# Designing a nanobody against a DUF2141 protein

The target is a DUF2141 domain-containing protein from Sphingomonadales. Its site combines strands, loops rich in acidic and polar residues, and a patch of hydrophobic side chains.

Target sequence: MTITIAGLRNDKGVVQYCAAPRGSAFPDCEGTGVISGSVPISGQSATITLPRLANGEWAIAVFHDRNANGELDTFAGIPREGYGFSRNPGFRPRAPRFDEAVIELAGNANIDIRMRYLF

Starting nanobody: QVQLQESGGGLVQAGDSLRLSCTTSGSISSIHFVGWFRQAPGEEREFGASIYSDGSTYYADSVKGRFTISRDNAKNTVYLQMNSLKAEDTAVYYCAANLRAFSFSSGTERYWGQGTQVTVSS

This is the structural model for those sequences.
């Protein structure tokens, strides 16, 4: 799976990511089977490459960690940093459900995520 | 929960090297983020270096090229190798960990060690 992140506000810091299988605590990206990490930013874009994901259903969450310090602040469950999800669901004053972000992986997939900044 | 214990601080001269250790109470390979932060007197705590569960590493500009973060999964320990130390590196150095990648519902949950003093004399 290759994920292209677009619409980053600047190139400071890193993009942190989580790939979560069905049955995980998406968008809380801990637990069995989640894949997480970080990637550098080039311009207003970043690329995440996950060559070893099992086939099946996944949801992707990302945030722009502007100083690479690992912090994500939220207000009423809404991120104060730039964020994005697979399938680019519309804004709601809640986190997306797994089914709103789900990607069916069968072999190789190319996913585009657009970053959102509310602050 | 995770407990963090720093060690390896001390008094050194400018130009010297020092290695800090951060030992975790749980398996370090399952911890999303481990980072080193530092706080000089009268300053806010600042980010120094981090290592993520996938092995990716990142550095603040002020330490890039001089400091190296690494880990030993068998010992549940993260290291900070500090080379070419300067007087401005004098600070209390803290290890921090995030167990989860992140939580959109509750934000970042972070655990801190007690800190270890590094003093660099000129």
């Amino acid at each position: 799976m290759t994920i292209t992140i677009a619409g980053l506000r600047n190139d400071k810091g890193v993009v942190q990511y989580c790939a979560a299988p069905r049955g995980s605590a998406f968008p809380d990206c801990e637990g069995t089977g989640v894949i997480s990490g970080s990637v550098p930013i080039s311009g207003q874009s970043a690329t995440i490459t996950l060559p070893r994901l099992a086939n099946g259903e996944w949801a992707i969450a990302v945030f722009h960690d502007r100083n690479a310090n690992g912090e994500l602040d939220t207000f009423a469950g809404i991120p104060r940093e730039g964020y994005g999800f697979s399938r680019n669901p519309g804004f709601r004053p809640r986190a997306p459900r797994f089914d709103e972000a789900v990607i069916e992986l069968a072999g190789n997939a190319n996913i585009d995520i657009r970053m959102r900044y509310l602050f | 929960q995770v407990q963090l214990q720093e060690s390896g601080g001390g008094l050194v001269q400018a130009g010297d090297s020092l290695r800090l250790s951060c030992t975790t109470s749980g398996s370090i390979s399952s911890i999303h983020f481990v980072g080193w932060f530092r706080q000089a007197p009268g300053e806010e705590r600042e980010f120094g270096a981090s290592i993520y569960s996938d092995g990716s590493t990142y550095y603040a500009d002020s330490v890039k090229g001089r400091f190296t973060i690494s880990r030993d999964n068998a010992k549940n320990t993260v290291y900070l190798q500090m080379n070419s130390l300067k007087a401005e590196d004098t600070a209390v150095y803290y290890c921090a960990a995030n167990l989860r990648a992140f939580s959109f519902s509750s934000g970042t949950e972070r655990y801190w060690g007690q800190g270890t003093q590094v003093t660099v004399s000129s």

Every structure and binding outcome here is computed, and none is measured. Numbering runs sequentially along each chain, with no antibody scheme. All edits are to the binder, and each variant is built from and compared with the best design so far, called the reference.

At the start, the binder's CDR1 and CDR2 loops meet the target's strands around Q16 and S38, and its F33, F37 and F47 gather around target N69. CDR3 reaches target D28, L72 and F85.

## 1. Positions 33 and 99

What follows from F to Y at position 33 and L to Q at position 99?

Computed binding is about level, so the reference stays. Binder Y33 still rests against target N69 and G70 and adds hydrogen bonds to the backbone of A68 and N69. Binder T108, however, loses contacts with target E71 and L72, which may offset the gain. Position 99 makes no lasting contact in either form.

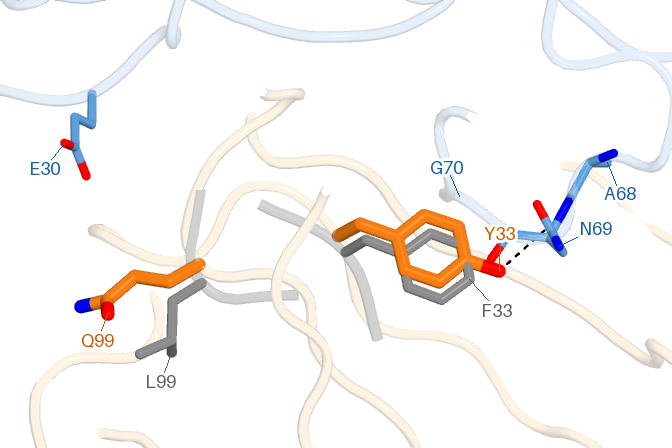
F to Y at position 33 and L to Q at position 99 are shown with target E30 and A68 to G70 (old side chains gray, new orange, target blue). In every panel, a dashed line is a polar contact in that particular model; the description keeps to bonds found in a majority of the models.

## 2. Positions 54 and 58

How do D to G at position 54 and Y to F at position 58 fare?

Predicted affinity hardly moves, and neither edit is kept. Binder G54 gives up the hydrogen bond to target Y17, while binder F58 retains target V14 but releases S38. These polar contacts appear dispensable here.

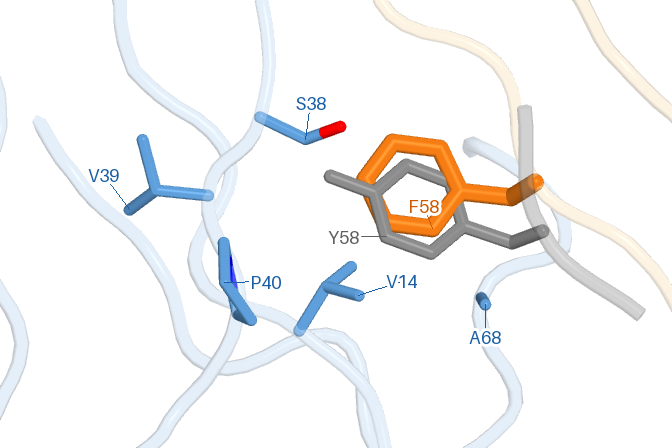
Y to F at position 58 is shown with target V14 and S38.

## 3. Positions 32 and 104

What about H to Y at position 32 with F to L at position 104?

The variant is predicted to bind more weakly and is dropped. In the reference, binder H32 hydrogen-bonds to target Q16 and S36, and binder F104 lies against the target's hydrophobic patch, including P79, Y83 and F85. The variant cannot be placed reliably, so contacts cannot identify the costly edit.

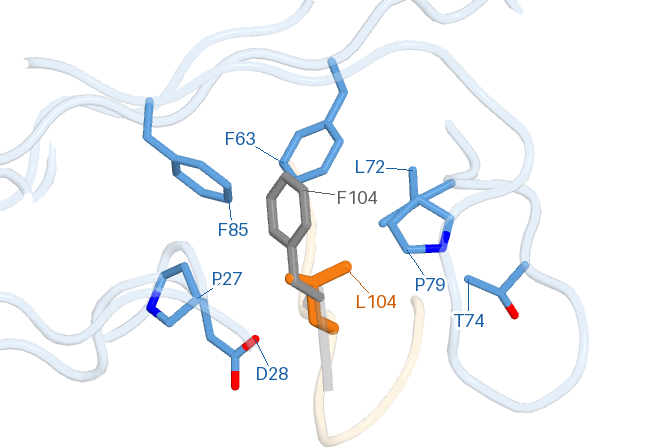
F to L at position 104 is shown with target P27, L72, P79 and F85.

## 4. Positions 56, 102 and 104

What happens with S to T at position 56, F to P at position 102 and F to V at position 104?

Computed binding goes up sharply, and this variant becomes the reference. Binder P102 keeps target Q16 and L72 but loses the backbone hydrogen bond with C29. Binder V104 keeps target P79, Y83 and F85 and adds A95. Position 56 still only grazes target S38.

Elsewhere, binder R100, S106 and R110 gain contacts with target C29, D28 and E71, respectively. Smaller side chains and proline's rigidity may seat CDR3 better, though no edit can be credited alone.

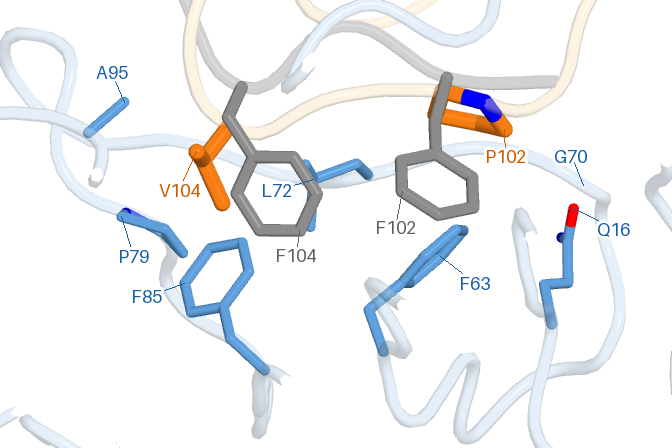
F to P at position 102 and F to V at position 104 are shown with target Q16, L72, P79 and F85.

## 5. Positions 58 and 110

What do Y to L at position 58 and R to N at position 110 do?

Predicted affinity decreases steeply, leaving the reference in place. There, binder Y58 contacts target V14, S38 and V39, and binder R110 forms a salt bridge with target E71. Leucine lacks the hydroxyl and asparagine the charge. Either loss could matter, but the variant has no dependable structure to check.

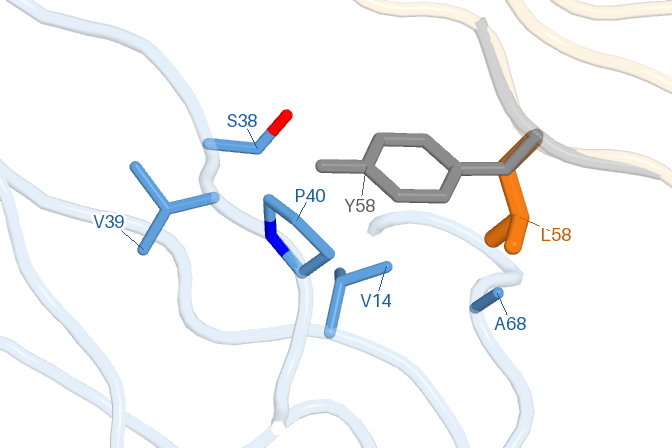
Y to L at position 58, laid onto the earlier design's pose, is shown with target V14, S38 and V39.

## 6. Positions 52, 58 and 104

How does binding respond to Y to N at position 52, Y to E at position 58 and V to I at position 104?

Computed binding goes far down, and the edits are discarded. They remove the binder rings lying against target V14, Q16, G37 and S38, and enlarge the side chain facing target F85. With the variant's placement uncertain, these possible causes cannot be separated.

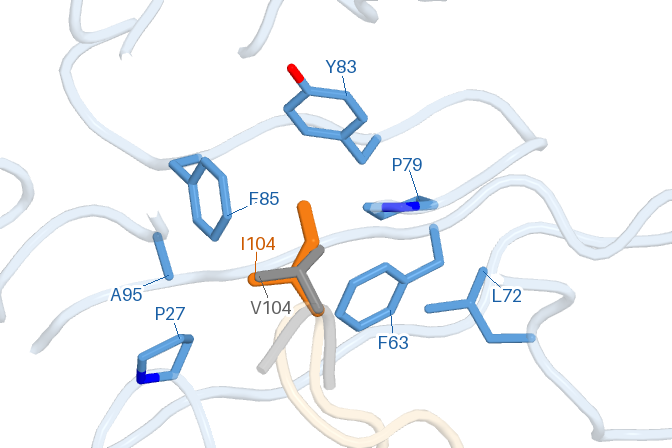
V to I at position 104 is shown with target P79, Y83, F85 and A95.

## 7. Positions 32 and 102

What comes of H to Y at position 32 and P to F at position 102?

This variant is predicted to bind much more weakly, so the reference holds. No trustworthy arrangement emerges to compare with the reference, where binder H32 and P102 both meet target Q16. Phenylalanine fits at 102 in the starting design, so any penalty from it probably depends on the surrounding residues.

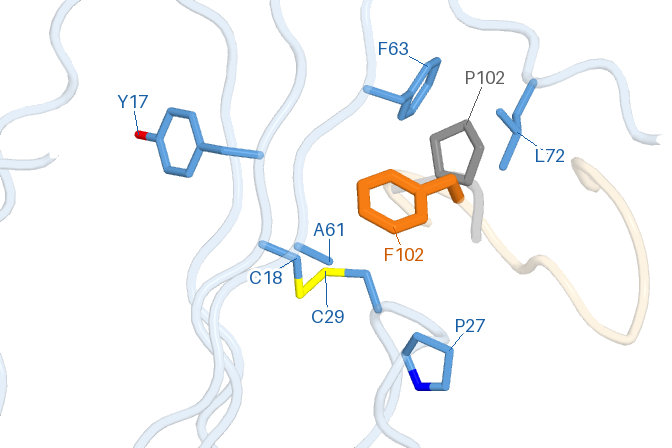
P to F at position 102 is shown with target C18, C29, F63 and L72.

## 8. Positions 32 and 56

And if H to Y at position 32 comes with T to S at position 56?

Predicted affinity decreases, and neither edit carries forward. Binder Y32 keeps the hydrogen bond to target Q16 but trades the one to S36 for the backbone of G37. Position 56 still only brushes target S38. Binder S53, D54 and Y58 each lose a hydrogen bond, which suggests that the larger ring may displace CDR2.

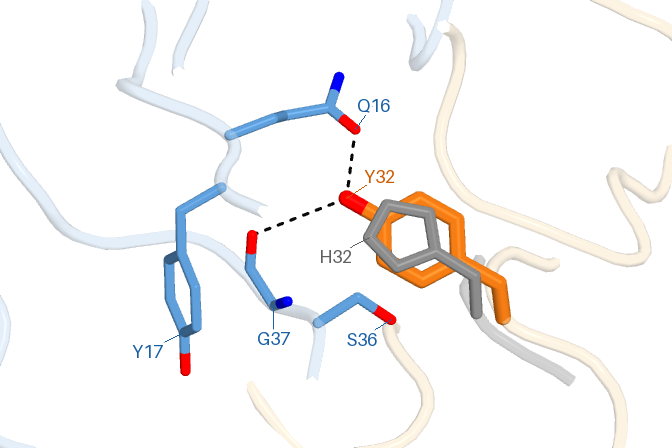
H to Y at position 32 is shown with target Q16, S36 and G37.

## 9. Positions 58 and 108

What is the effect of Y to L at position 58 with T to L at position 108?

Computed binding goes down heavily, and the reference stands. A leucine side chain can reproduce neither binder Y58's hydrogen bond to target S38 nor binder T108's to the backbone of target L72. That explanation is tentative, since the modelled complex is unreliable.

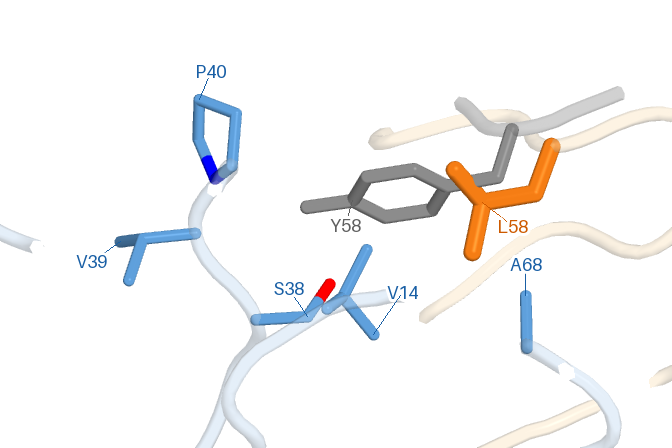
Y to L at position 58 is shown with target V14, S38 and P40.

## 10. Positions 33, 52 and 103

Where do F to Q at position 33, Y to H at position 52 and S to W at position 103 lead?

They bring a large decrease in predicted affinity and are set aside. In the reference, these positions meet target N69 and G70, the strands around Q16, and D28, respectively. Lost aromatic packing or tryptophan's bulk could be responsible, but the variant's contacts are unresolved.

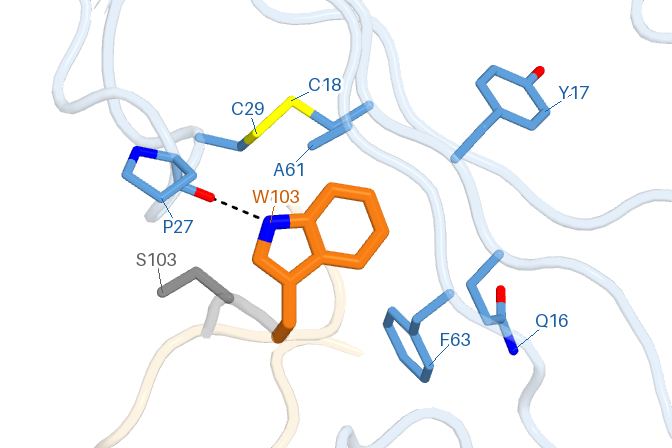
S to W at position 103 is shown with target C18, P27, C29 and F63.

## 11. Positions 53 and 54

What follows from S to T at position 53 and D to N at position 54?

The variant is predicted to bind more tightly and becomes the reference. In this model, hydrogen bonds to target S36 and Y17 lapse, but binder N54 settles against target G37, and binder N54 and T56 both bond to the backbone of target S38. Unlike aspartate, asparagine's side chain can donate hydrogen bonds, which may suit this exposed backbone.

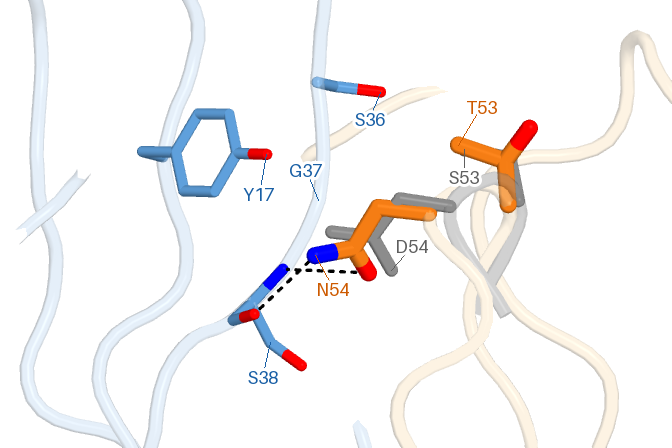
S to T at position 53 and D to N at position 54 are shown with target Y17 and S36 to S38.

## 12. Positions 58 and 103

How do Y to N at position 58 and S to N at position 103 fare?

Predicted affinity increases, and both edits enter the reference. Binder N58 loses tyrosine's hold on target S38 and only skims V14 and A68. Binder N103 preserves a hydrogen bond to target D28, while binder S106 loses its own. Binder T56 now rests on target S38, but the contacts do not clearly explain the gain.

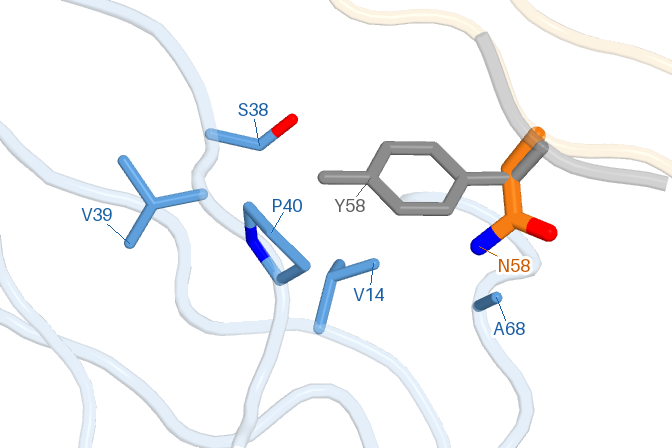
Y to N at position 58 is shown with target V14, S38 and A68.

## 13. Positions 100 and 105

What happens with R to K at position 100 and S to D at position 105?

Computed binding goes down sharply, so the reference is unchanged. Binder K100, though still positive, loses the salt bridge to target E30. Binder D105 engages target R94 and A95, where serine made little contact. The nanobody shifts, and its H32 and N54 lose their packing against target G37. The new contacts may come at the expense of the strand interface.

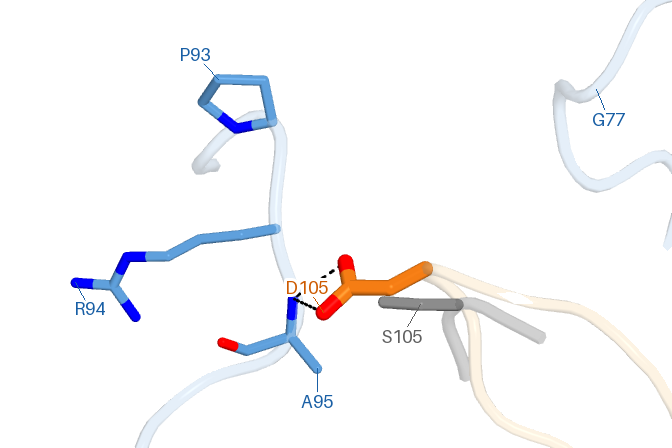
S to D at position 105 is shown with target R94 and A95.

## 14. Positions 52, 107 and 108

What about Y to W at position 52, G to R at position 107 and T to M at position 108?

Predicted affinity decreases greatly, and the variant is dropped. Each edit adds bulk, either against target Q16, G37 and S38 or beside target L72, and methionine lacks threonine's hydroxyl. Crowding is plausible, although there is no reliable structure to show it.

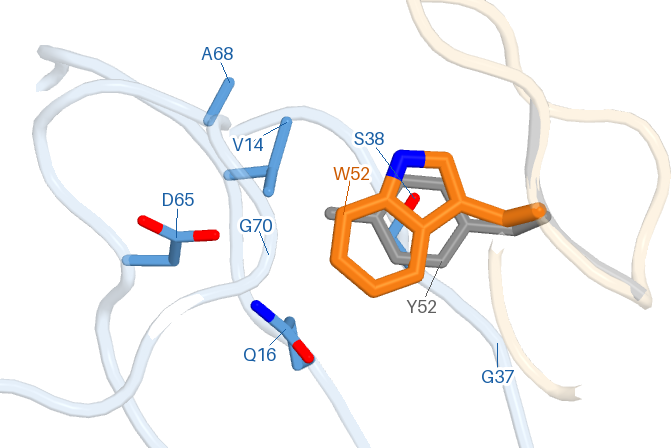
Y to W at position 52 is shown with target Q16, G37 and S38.

## 15. Positions 104 and 107

What do V to S at position 104 and G to Q at position 107 do?

The nanobody is predicted to bind more weakly, and the reference remains. Binder V104 nestles among target F63, P79, Y83, F85 and A95, a patch that serine scarcely reaches. Binder Q107 adds a hydrogen bond to the backbone of target L72, but binder N98, R100 and P102 lose contacts. Lost hydrophobic packing probably outweighs the new bond.

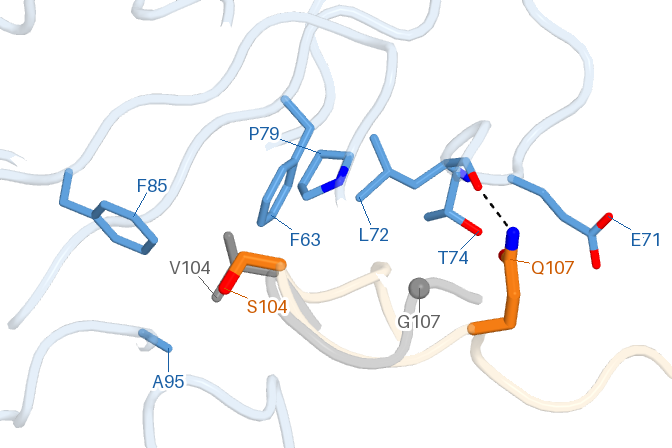
V to S at position 104 and G to Q at position 107 are shown with target F63, L72, P79 and F85.

## 16. Positions 56 and 103

How does binding respond to T to S at position 56 and N to Q at position 103?

Computed binding goes down, and neither edit is kept. Binder S56 still hydrogen-bonds to target S38 but loses threonine's packing and its bond to the backbone. Binder Q103 touches target D28 without a hydrogen bond, perhaps because it is too long. Either change could account for the decline.

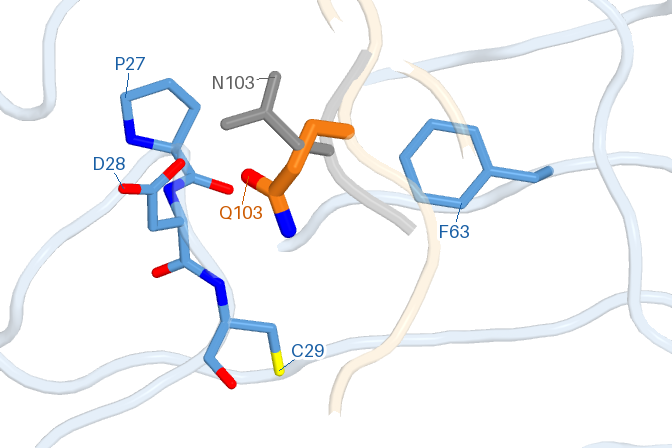
N to Q at position 103 is shown with target P27, D28 and C29.

## 17. Positions 33, 105 and 108

What comes of F to L at position 33, S to T at position 105 and T to S at position 108?

Predicted affinity decreases steeply, and the reference holds. Binder L33 keeps target G70, but both it and binder F37 lose target N69. Binder S108 retains the bond to target L72 without packing against E71. New contacts, from binder T105 to target R94 and from CDR2 to target S36, apparently fail to compensate.

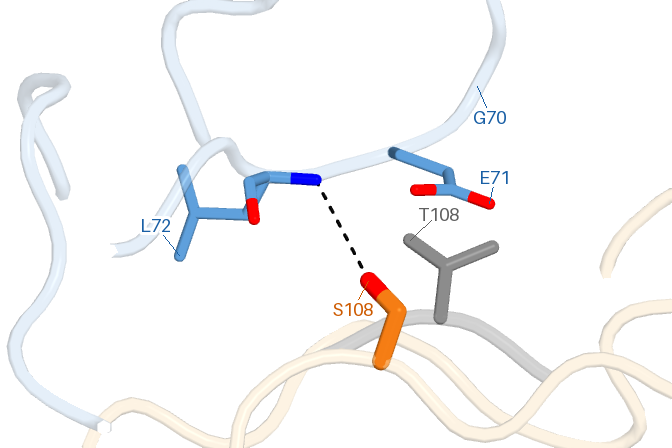
T to S at position 108 is shown with target G70, E71 and L72.

## What this target wants

The best design is variant 12, which also carries the edits of variants 4 and 11. It is predicted to bind far more tightly than the start, with a confidently modelled interface.

Final sequence: QVQLQESGGGLVQAGDSLRLSCTTSGSISSIHFVGWFRQAPGEEREFGASIYTNGTTNYADSVKGRFTISRDNAKNTVYLQMNSLKAEDTAVYYCAANLRAPNVSSGTERYWGQGTQVTVSS

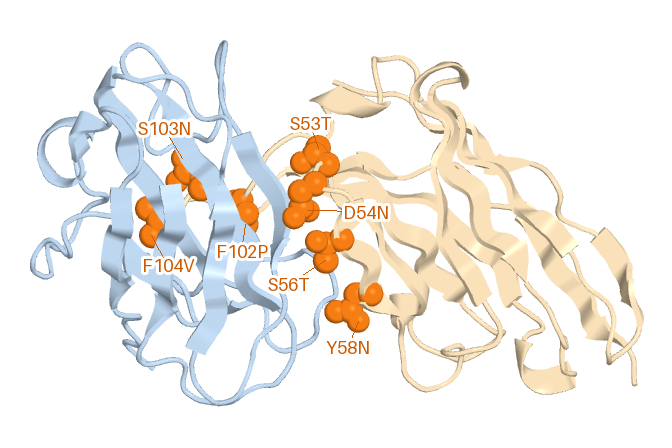
The final complex is shown with the target pale blue, the binder pale orange and side chains that differ from the start as orange spheres.

Along the target's strands, the predictions favor binder H32 and Y52 against target Q16 and G37, with compact polar side chains, binder T53, N54 and T56, bonding to the backbone of target S36 and S38. In the final model, binder N54 also bonds to target Y17. Position 58 need not be aromatic.

At the hydrophobic patch around target F63, they favor the small nonpolar pair of binder P102 and V104. The target's acidic D28, E30 and E71 are matched by a hydrogen bond from binder N103 and salt bridges from binder R100 and R110. The target loop from N69 to L72 takes aromatic packing from binder F33, F37 and F47, and hydrogen bonds to its backbone from binder N98 and T108.

The predictions disfavor variants with tyrosine at 32, a nonaromatic residue at 33, leucine or glutamate at 58, serine at 104, or replacements for binder Y52, S105 or T108. Each of these comes with other edits, so the cautions apply most firmly to the combinations tried.